# Side-chain changes in a minibinder against a fungal cytochrome b5-like protein

The target was a cytochrome b5-like heme/steroid binding domain-containing protein from Ascomycota.

Target sequence: MSDAQKPERTRPRFAPKEPIELDPPQSTPISREFLAQCNGAEGSQQGNRLLIAIRGKVFDVTRNQDAYGPGKGYNIFCGSEASRALALTSLERKDVEGDLEGKLDDLTPEQIQTLVDWETFFGYRYNVVGLLEGSAFL

Starting binder sequence: MSKKELFKKLLSDFVKLLEKLKKVKDEKEFKKIEENLMFLPLFILHLIKKNPIDSGDVKLFFYYYYYFQKIRSKR

The two are predicted to dock like this:
């Protein structure tokens, strides 16, 4: 029997119905300054790029303009290290601003699992185009 | 914005996207919208788990969530 015939418990809850073809993950260093330009803002040198850092891995979510594009509900994650916001299930700007990587000590094991689940969700769907320079996660 | 207000806004967005998905005839477009939509109901589930949301609103979300799963199984 193929994996498609197994009970749901053998496939992560976040896996897509059909596998998404992804590029090999890249280790290109990405500065926080460059990342910050990748939020879809008009006039940005990185204009149409939408990038989200999660546990130091930089995901390219550009193909999903409906969720992450300028003015959309999840654009707040773009250009940022979103780990804390994802762990907290937060869309508040304070949870994506600044150096938040060391500010996970107050999270419950459940919130940490939520972050890991989101990293897995993104890993099934979007290319890793680099690694965030100086990330405490890496 | 309160977590209850956020929930109501996200639920409205989910319903609108489901209405859009229901009308899509092109299979390639359907699959793209379906997959791009998955983040939203999962985010709402985490919001419900972590916050006191009105039981009527939660029931309404699950109605649309199971409807979404039903239309996904047909395509």
């Amino acid at each position: 029997m193929s994996d498609a015939q197994k009970p749901e418990r053998t496939r992560p809850r976040f896996a897509p119905k059909e596998p998404i073809e992804l590029d090999p993950p890249q280790s290109t260093p990405i500065s926080r300054e460059f990342l910050a330009q990748c939020n879809g803002a008009e006039g940005s040198q990185q204009g149409n790029r939408l990038l989200i850092a999660i546990r130091g891995k930089v995901f390219d979510v550009t193909r999903n303009q409906d969720a992450y594009g300028p003015g959309k509900g999840y654009n707040i994650f773009c250009g940022s290290e979103a780990s804390r916001a994802l762990a907290l299930t937060s869309l508040e700007r304070k949870d994506v601003e600044g150096d938040l990587e060391g500010k996970l000590d107050d999270l419950t094991p459940e919130q940490i699992q939520t972050l890991v689940d989101w990293e897995t969700f993104f890993g099934y769907r979007y290319n890793v185009v680099g690694l965030l320079e100086g990330s405490a996660f890496l | 914005m309160s977590k209850k207000e956020l929930f109501k806004k996200l639920l409205s967005d989910f319903v609108k996207l489901l209405e859009k998905l229901k009308k899509v005839k092109d299979e390639k477009e359907f699959k793209k919208i379906e997959e791009n939509l998955m983040f939203l109901p999962l985010f709402i589930l985490h919001l419900i788990k972590k916050n006191p949301i009105d039981s009527g609103d939660v029931k309404l979300f699950f109605y649309y969530y199971y409807y979404f799963q039903k239309i996904r199984s047909k395509r």

All structures and changes in binding described here were predicted, and none was measured.

## Helix 2 and its flanking helices

Step 1 combined L6→F in binder helix 1 with E35→H in helix 2. L6 had grazed target L91, while E35 had packed against target R125 and formed a salt bridge with it. The pair presumably made the binder far inferior to the starting design, and both were dropped. No reliable complex emerged. Losing the charge opposite R125 was a plausible cause, but the two effects could not be separated.

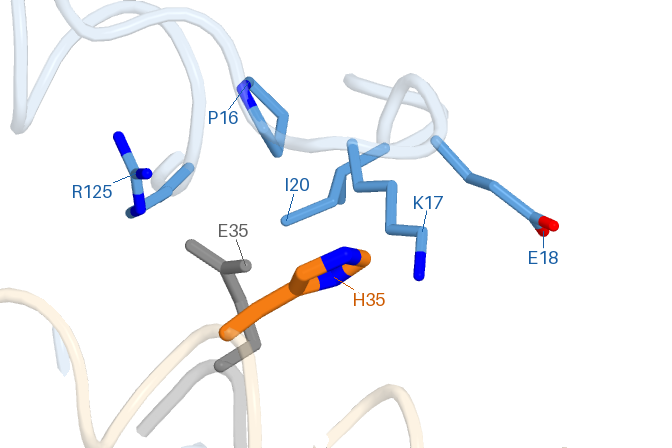
E35→H near target K17, E18 and R125, with the old side chain gray, the new one orange and target residues blue. In every panel, a dashed line is a polar contact in that particular model; the description keeps to bonds found in a majority of the models.

Step 2 made F43→Y in helix 2, where the phenylalanine had packed against target T89, S90, L91 and W118. The variant was predicted to be a far worse binder than the starting design. It could not be placed on the target with confidence, which suggested that this pocket accommodated an added hydroxyl poorly.

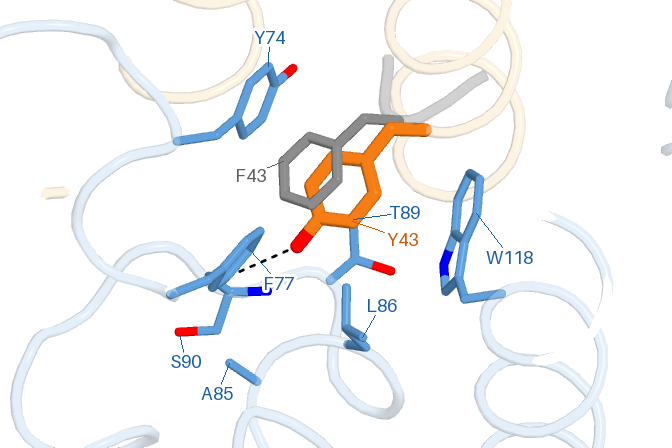
F43→Y among target L86, T89, S90 and W118.

Step 3 made R72→Q in helix 3. The arginine had rested against target K17, with a backbone hydrogen bond between them. The binder's modelled hold on the target was weaker, and its position became uncertain. The shorter glutamine may have lost the packing against K17.

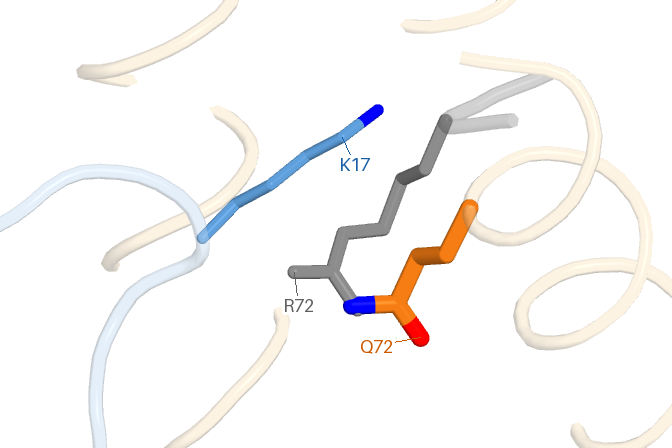
R72→Q beside target K17.

## The polar start of helix 2

Step 4 paired E35→D with N36→H. Binder E35 had bridged to target R125, and binder N36 had hydrogen-bonded to target N64. Together the changes were expected to make the binder far inferior to the current lead, still the starting design. No dependable binding arrangement was found. Aspartate may have been too short to reach R125, although neither change was tested alone on this background.

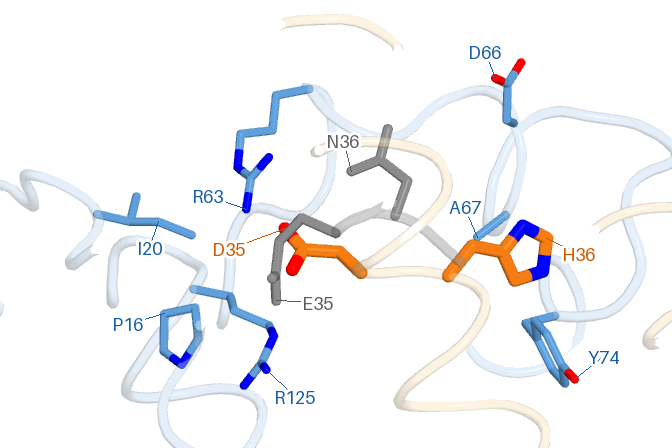
E35→D and N36→H near target R63, D66, A67 and R125.

Step 5 made K32→D, at a binder position with no persistent target contact. The variant was computed to be a far worse binder than the current lead. Its placement was unreliable, and no lost contact accounted for the result. The new negative charge may have been unfavorable near target D66.

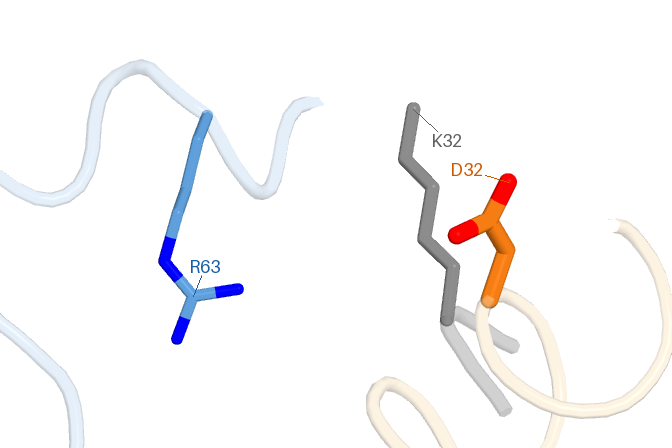
K32→D near target R63.

Step 6 combined E35→D with M38→D. Binder E35 had paired with target R125, and binder M38 had packed against target F121. The predicted hold on the target was stronger, and this variant became the current lead. D35 formed a salt bridge with target R63, while D38 stayed against F121 and took over the bridge to R125. Elsewhere, binder K50 gained a hydrogen bond to target T114, and binder N36 lost its bond to target N64. The pair probably worked by giving each arginine an acidic partner, whereas steps 1 and 4 had removed E35 without supplying D38.

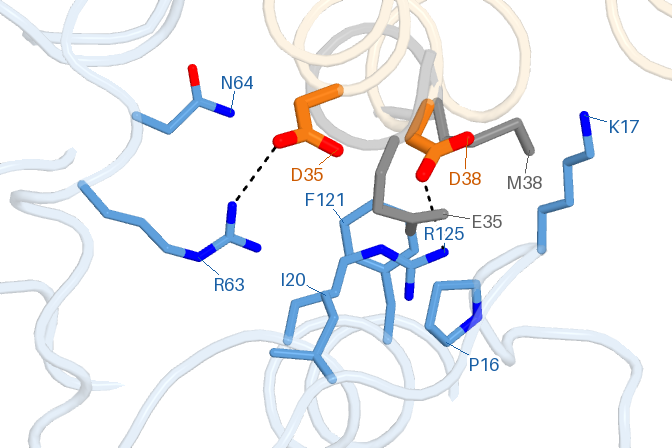
E35→D and M38→D near target R63, F121 and R125.

Step 7 made K32→L, where the binder's lysine now lightly touched target D66. This presumably left the binder far inferior to the current lead. L32 packed against target N64, and binder N36 recovered its hydrogen bond to that residue, so the new contacts did not explain the decline. Both replacements of K32 had removed a positive charge, hinting that attraction to D66 mattered.

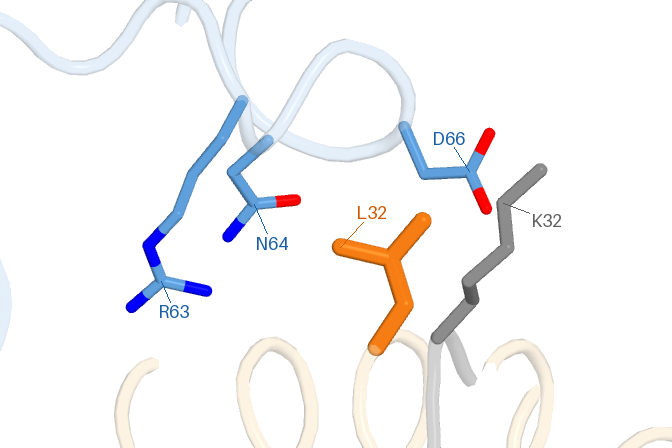
K32→L near target R63, N64 and D66.

## Along the binding face and beside it

Step 8 made H46→Y in helix 2, where the histidine had packed against target T114 and W118. The variant was predicted to be a better binder than the current lead and replaced it. Y46 kept those contacts, added packing against target D117 and hydrogen-bonded to it. The longer side chain apparently brought a hydroxyl within reach of the aspartate while preserving the ring's packing.

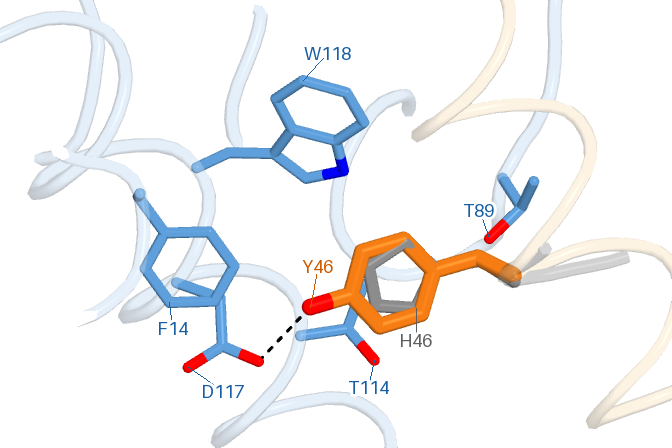
H46→Y beside target T114, D117 and W118.

Step 9 made N36→H alone. The binder's asparagine had by then packed against target D66 and A67 and hydrogen-bonded to the D66 backbone. The modelled hold on the target was stronger, and H36 was carried forward with D35, D38 and Y46. The histidine made the same contacts, so the reason was unclear, though its ring may have covered the surface better. Both changes of step 4 were now in the current lead, indicating that their effect depended on the surrounding sequence.

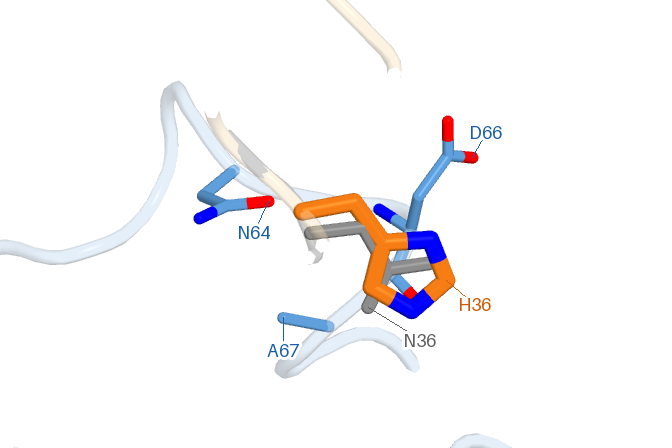
N36→H beside target N64, D66 and A67.

Step 10 made Y46→W. The binder's tyrosine had packed against target T89, T114, D117 and W118 and hydrogen-bonded to D117. The change was expected to make the binder far inferior to the current lead. W46 reached target F14 but lost the T89 contact and the hydrogen bond. A larger ring apparently could not substitute for a well-placed hydroxyl.

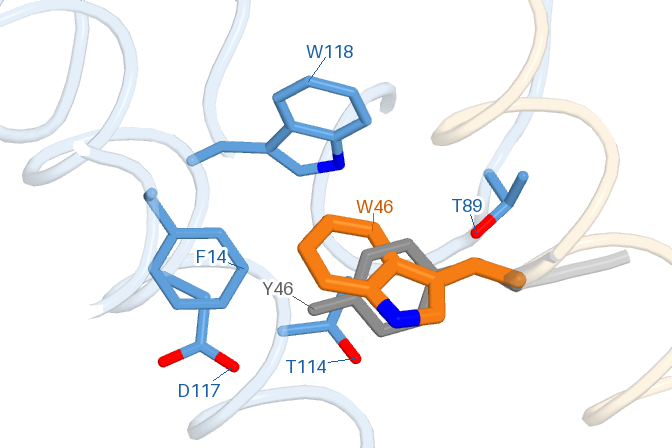
Y46→W among target F14, T89, T114, D117 and W118.

Step 11 combined D13→E in binder helix 1 with F62→Y in helix 3, neither of which had a lasting target contact. The variant was computed to be about as good a binder as the current lead and was not retained. E13 only brushed target Y74, and Y62 stayed clear of the target, as might be expected of conservative changes outside the main interface.

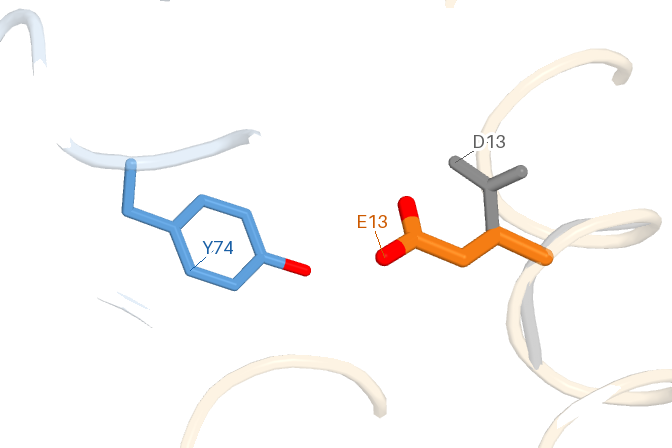
D13→E near target Y74.

Step 12 made Y46→H, returning the original residue to the binder position that touched target T89, T114, D117 and W118. The predicted hold on the target was much weaker. H46 retained only T114 and W118. Binder K50 lost its packing on target T114 and its bond to the target A87 backbone, binder H36 lost its packing on target D66, and binder K49 came near the like-charged target R13. As with tryptophan, the missing hydrogen bond to D117 was a likely contributor.

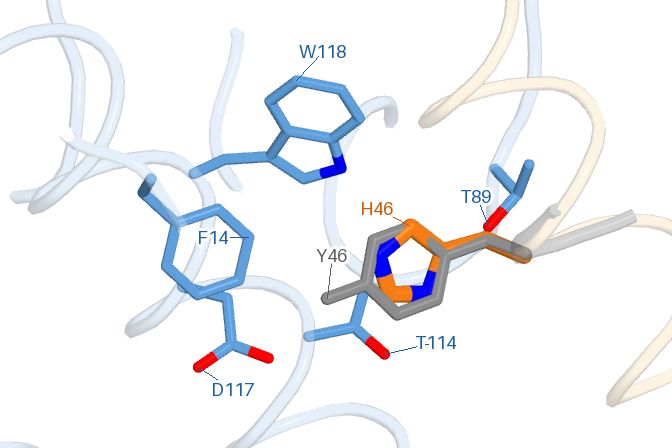
Y46→H among target T89, T114, D117 and W118.

## The hydrophobic patch and its rim

Step 13 paired L42→W in helix 2 with R75→E at the binder's C-terminus. L42 had packed against target F14, W118 and F121, and R75 had skimmed target K17. The pair presumably made the binder inferior to the current lead. W42 met the same aromatic residues, while E75 made no sustained contact. Crowding by tryptophan was possible, but the charge reversal could also have been responsible.

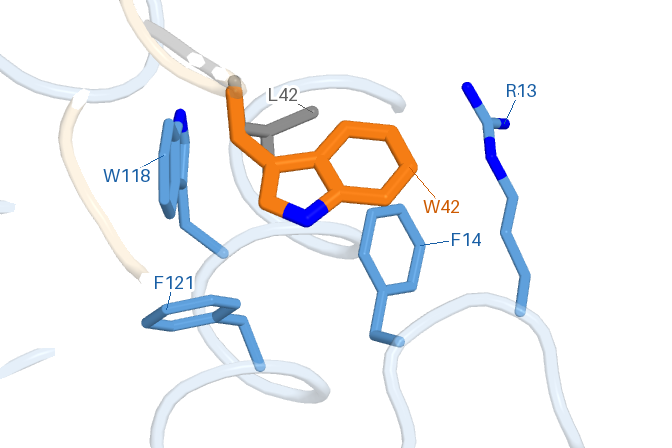
L42→W against target F14, W118 and F121.

Step 14 made L10→M in binder helix 1, where the leucine had made slight contact with target L91. The variant was predicted to be a worse binder than the current lead. M10 packed against target Y74, and binder R75 gained a backbone hydrogen bond with target K17, but binder E34 lost its salt bridge to K17. That distant loss may have outweighed the gains, although its link to the change was unclear.

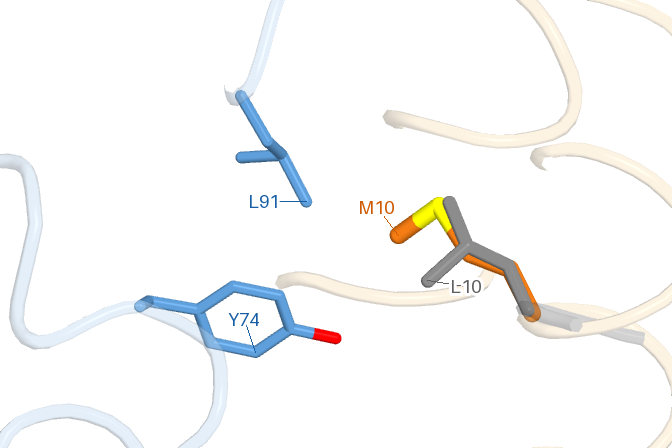
L10→M near target Y74 and L91.

Step 15 made I44→L, at a helix 2 position that did not consistently touch the target. The modelled hold on the target was essentially unchanged, and I44 was kept. L44 also stayed out of contact, which probably explained the tolerance. Binder L10 gained packing on target L91, while binder E34, F39 and L40 lost contacts with target K17, F121 and Y74, respectively.

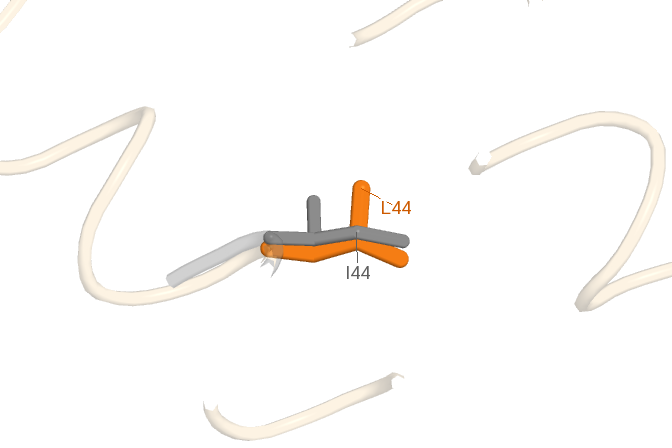
I44→L, with no target residue close enough to be drawn.

Step 16 made K31→Q in helix 2. The binder's lysine had formed a salt bridge with target E18 while lying near the like-charged target K17. The change was expected to make the binder inferior to the current lead. Q31 only grazed target P16 and E18. Binder E34 lost its bridge to K17, binder L40 left target Y74, and binder H36 shifted its packing from target D66 to Y74. Binder E29 also came close to the similarly charged D66. The E18 bridge was probably worth more than relief from the K17 repulsion.

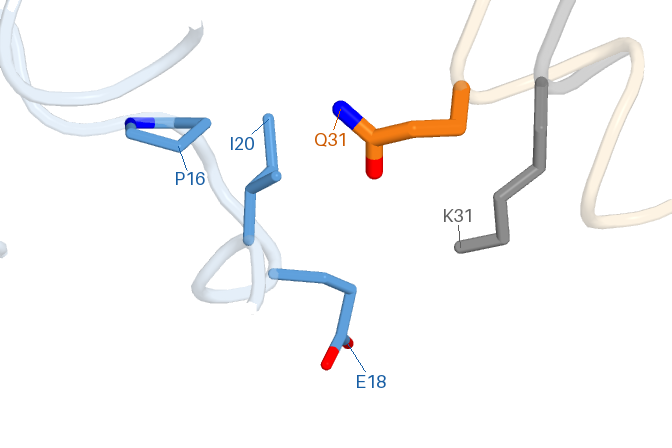
K31→Q near target P16, E18 and I20.

## The interface as a whole

The best design came from step 9 and carried E35→D, N36→H, M38→D and H46→Y. It was predicted to bind far better than the starting design, with a confidently modelled interface.

Final binder sequence: MSKKELFKKLLSDFVKLLEKLKKVKDEKEFKKIEDHLDFLPLFILYLIKKNPIDSGDVKLFFYYYYYFQKIRSKR

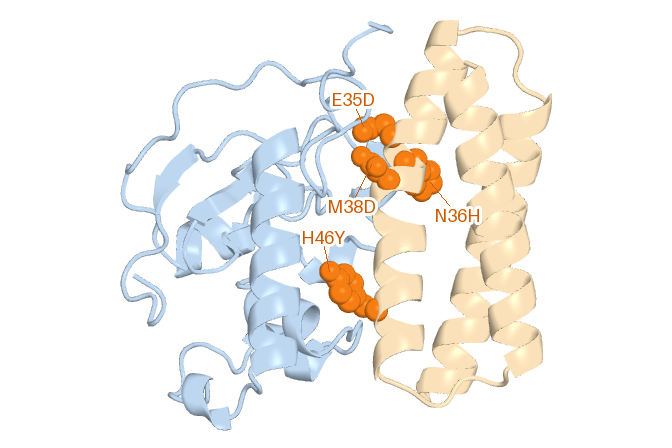
The final complex, with the target pale blue, the binder pale orange and the side chains that differ from the start shown as orange spheres.

The predictions favored a hydrophobic center on binder helix 2. F39, which was never varied, lay against target Y74, F77, L86, W118, F121 and F122, flanked by binder L42 and F43. Toward the end of the helix, they favored tyrosine at binder position 46, hydrogen-bonded to target D117, while binder K50 bonded to target A87, T89 and T114.

At the polar end, the models favored aspartates at binder positions 35 and 38 for target R63 and R125, and histidine at 36 against target D66 and A67. They also favored keeping binder K31 for target E18, binder K32 for target D66, and binder R72 beside target K17, which binder E34 engaged as well. The changes to avoid, by these predictions, were a hydroxyl at binder position 43, histidine or tryptophan at 46, methionine at 10, loss of the basic residues at 31, 32 or 72, and probably any change that left target R125 without an acidic partner.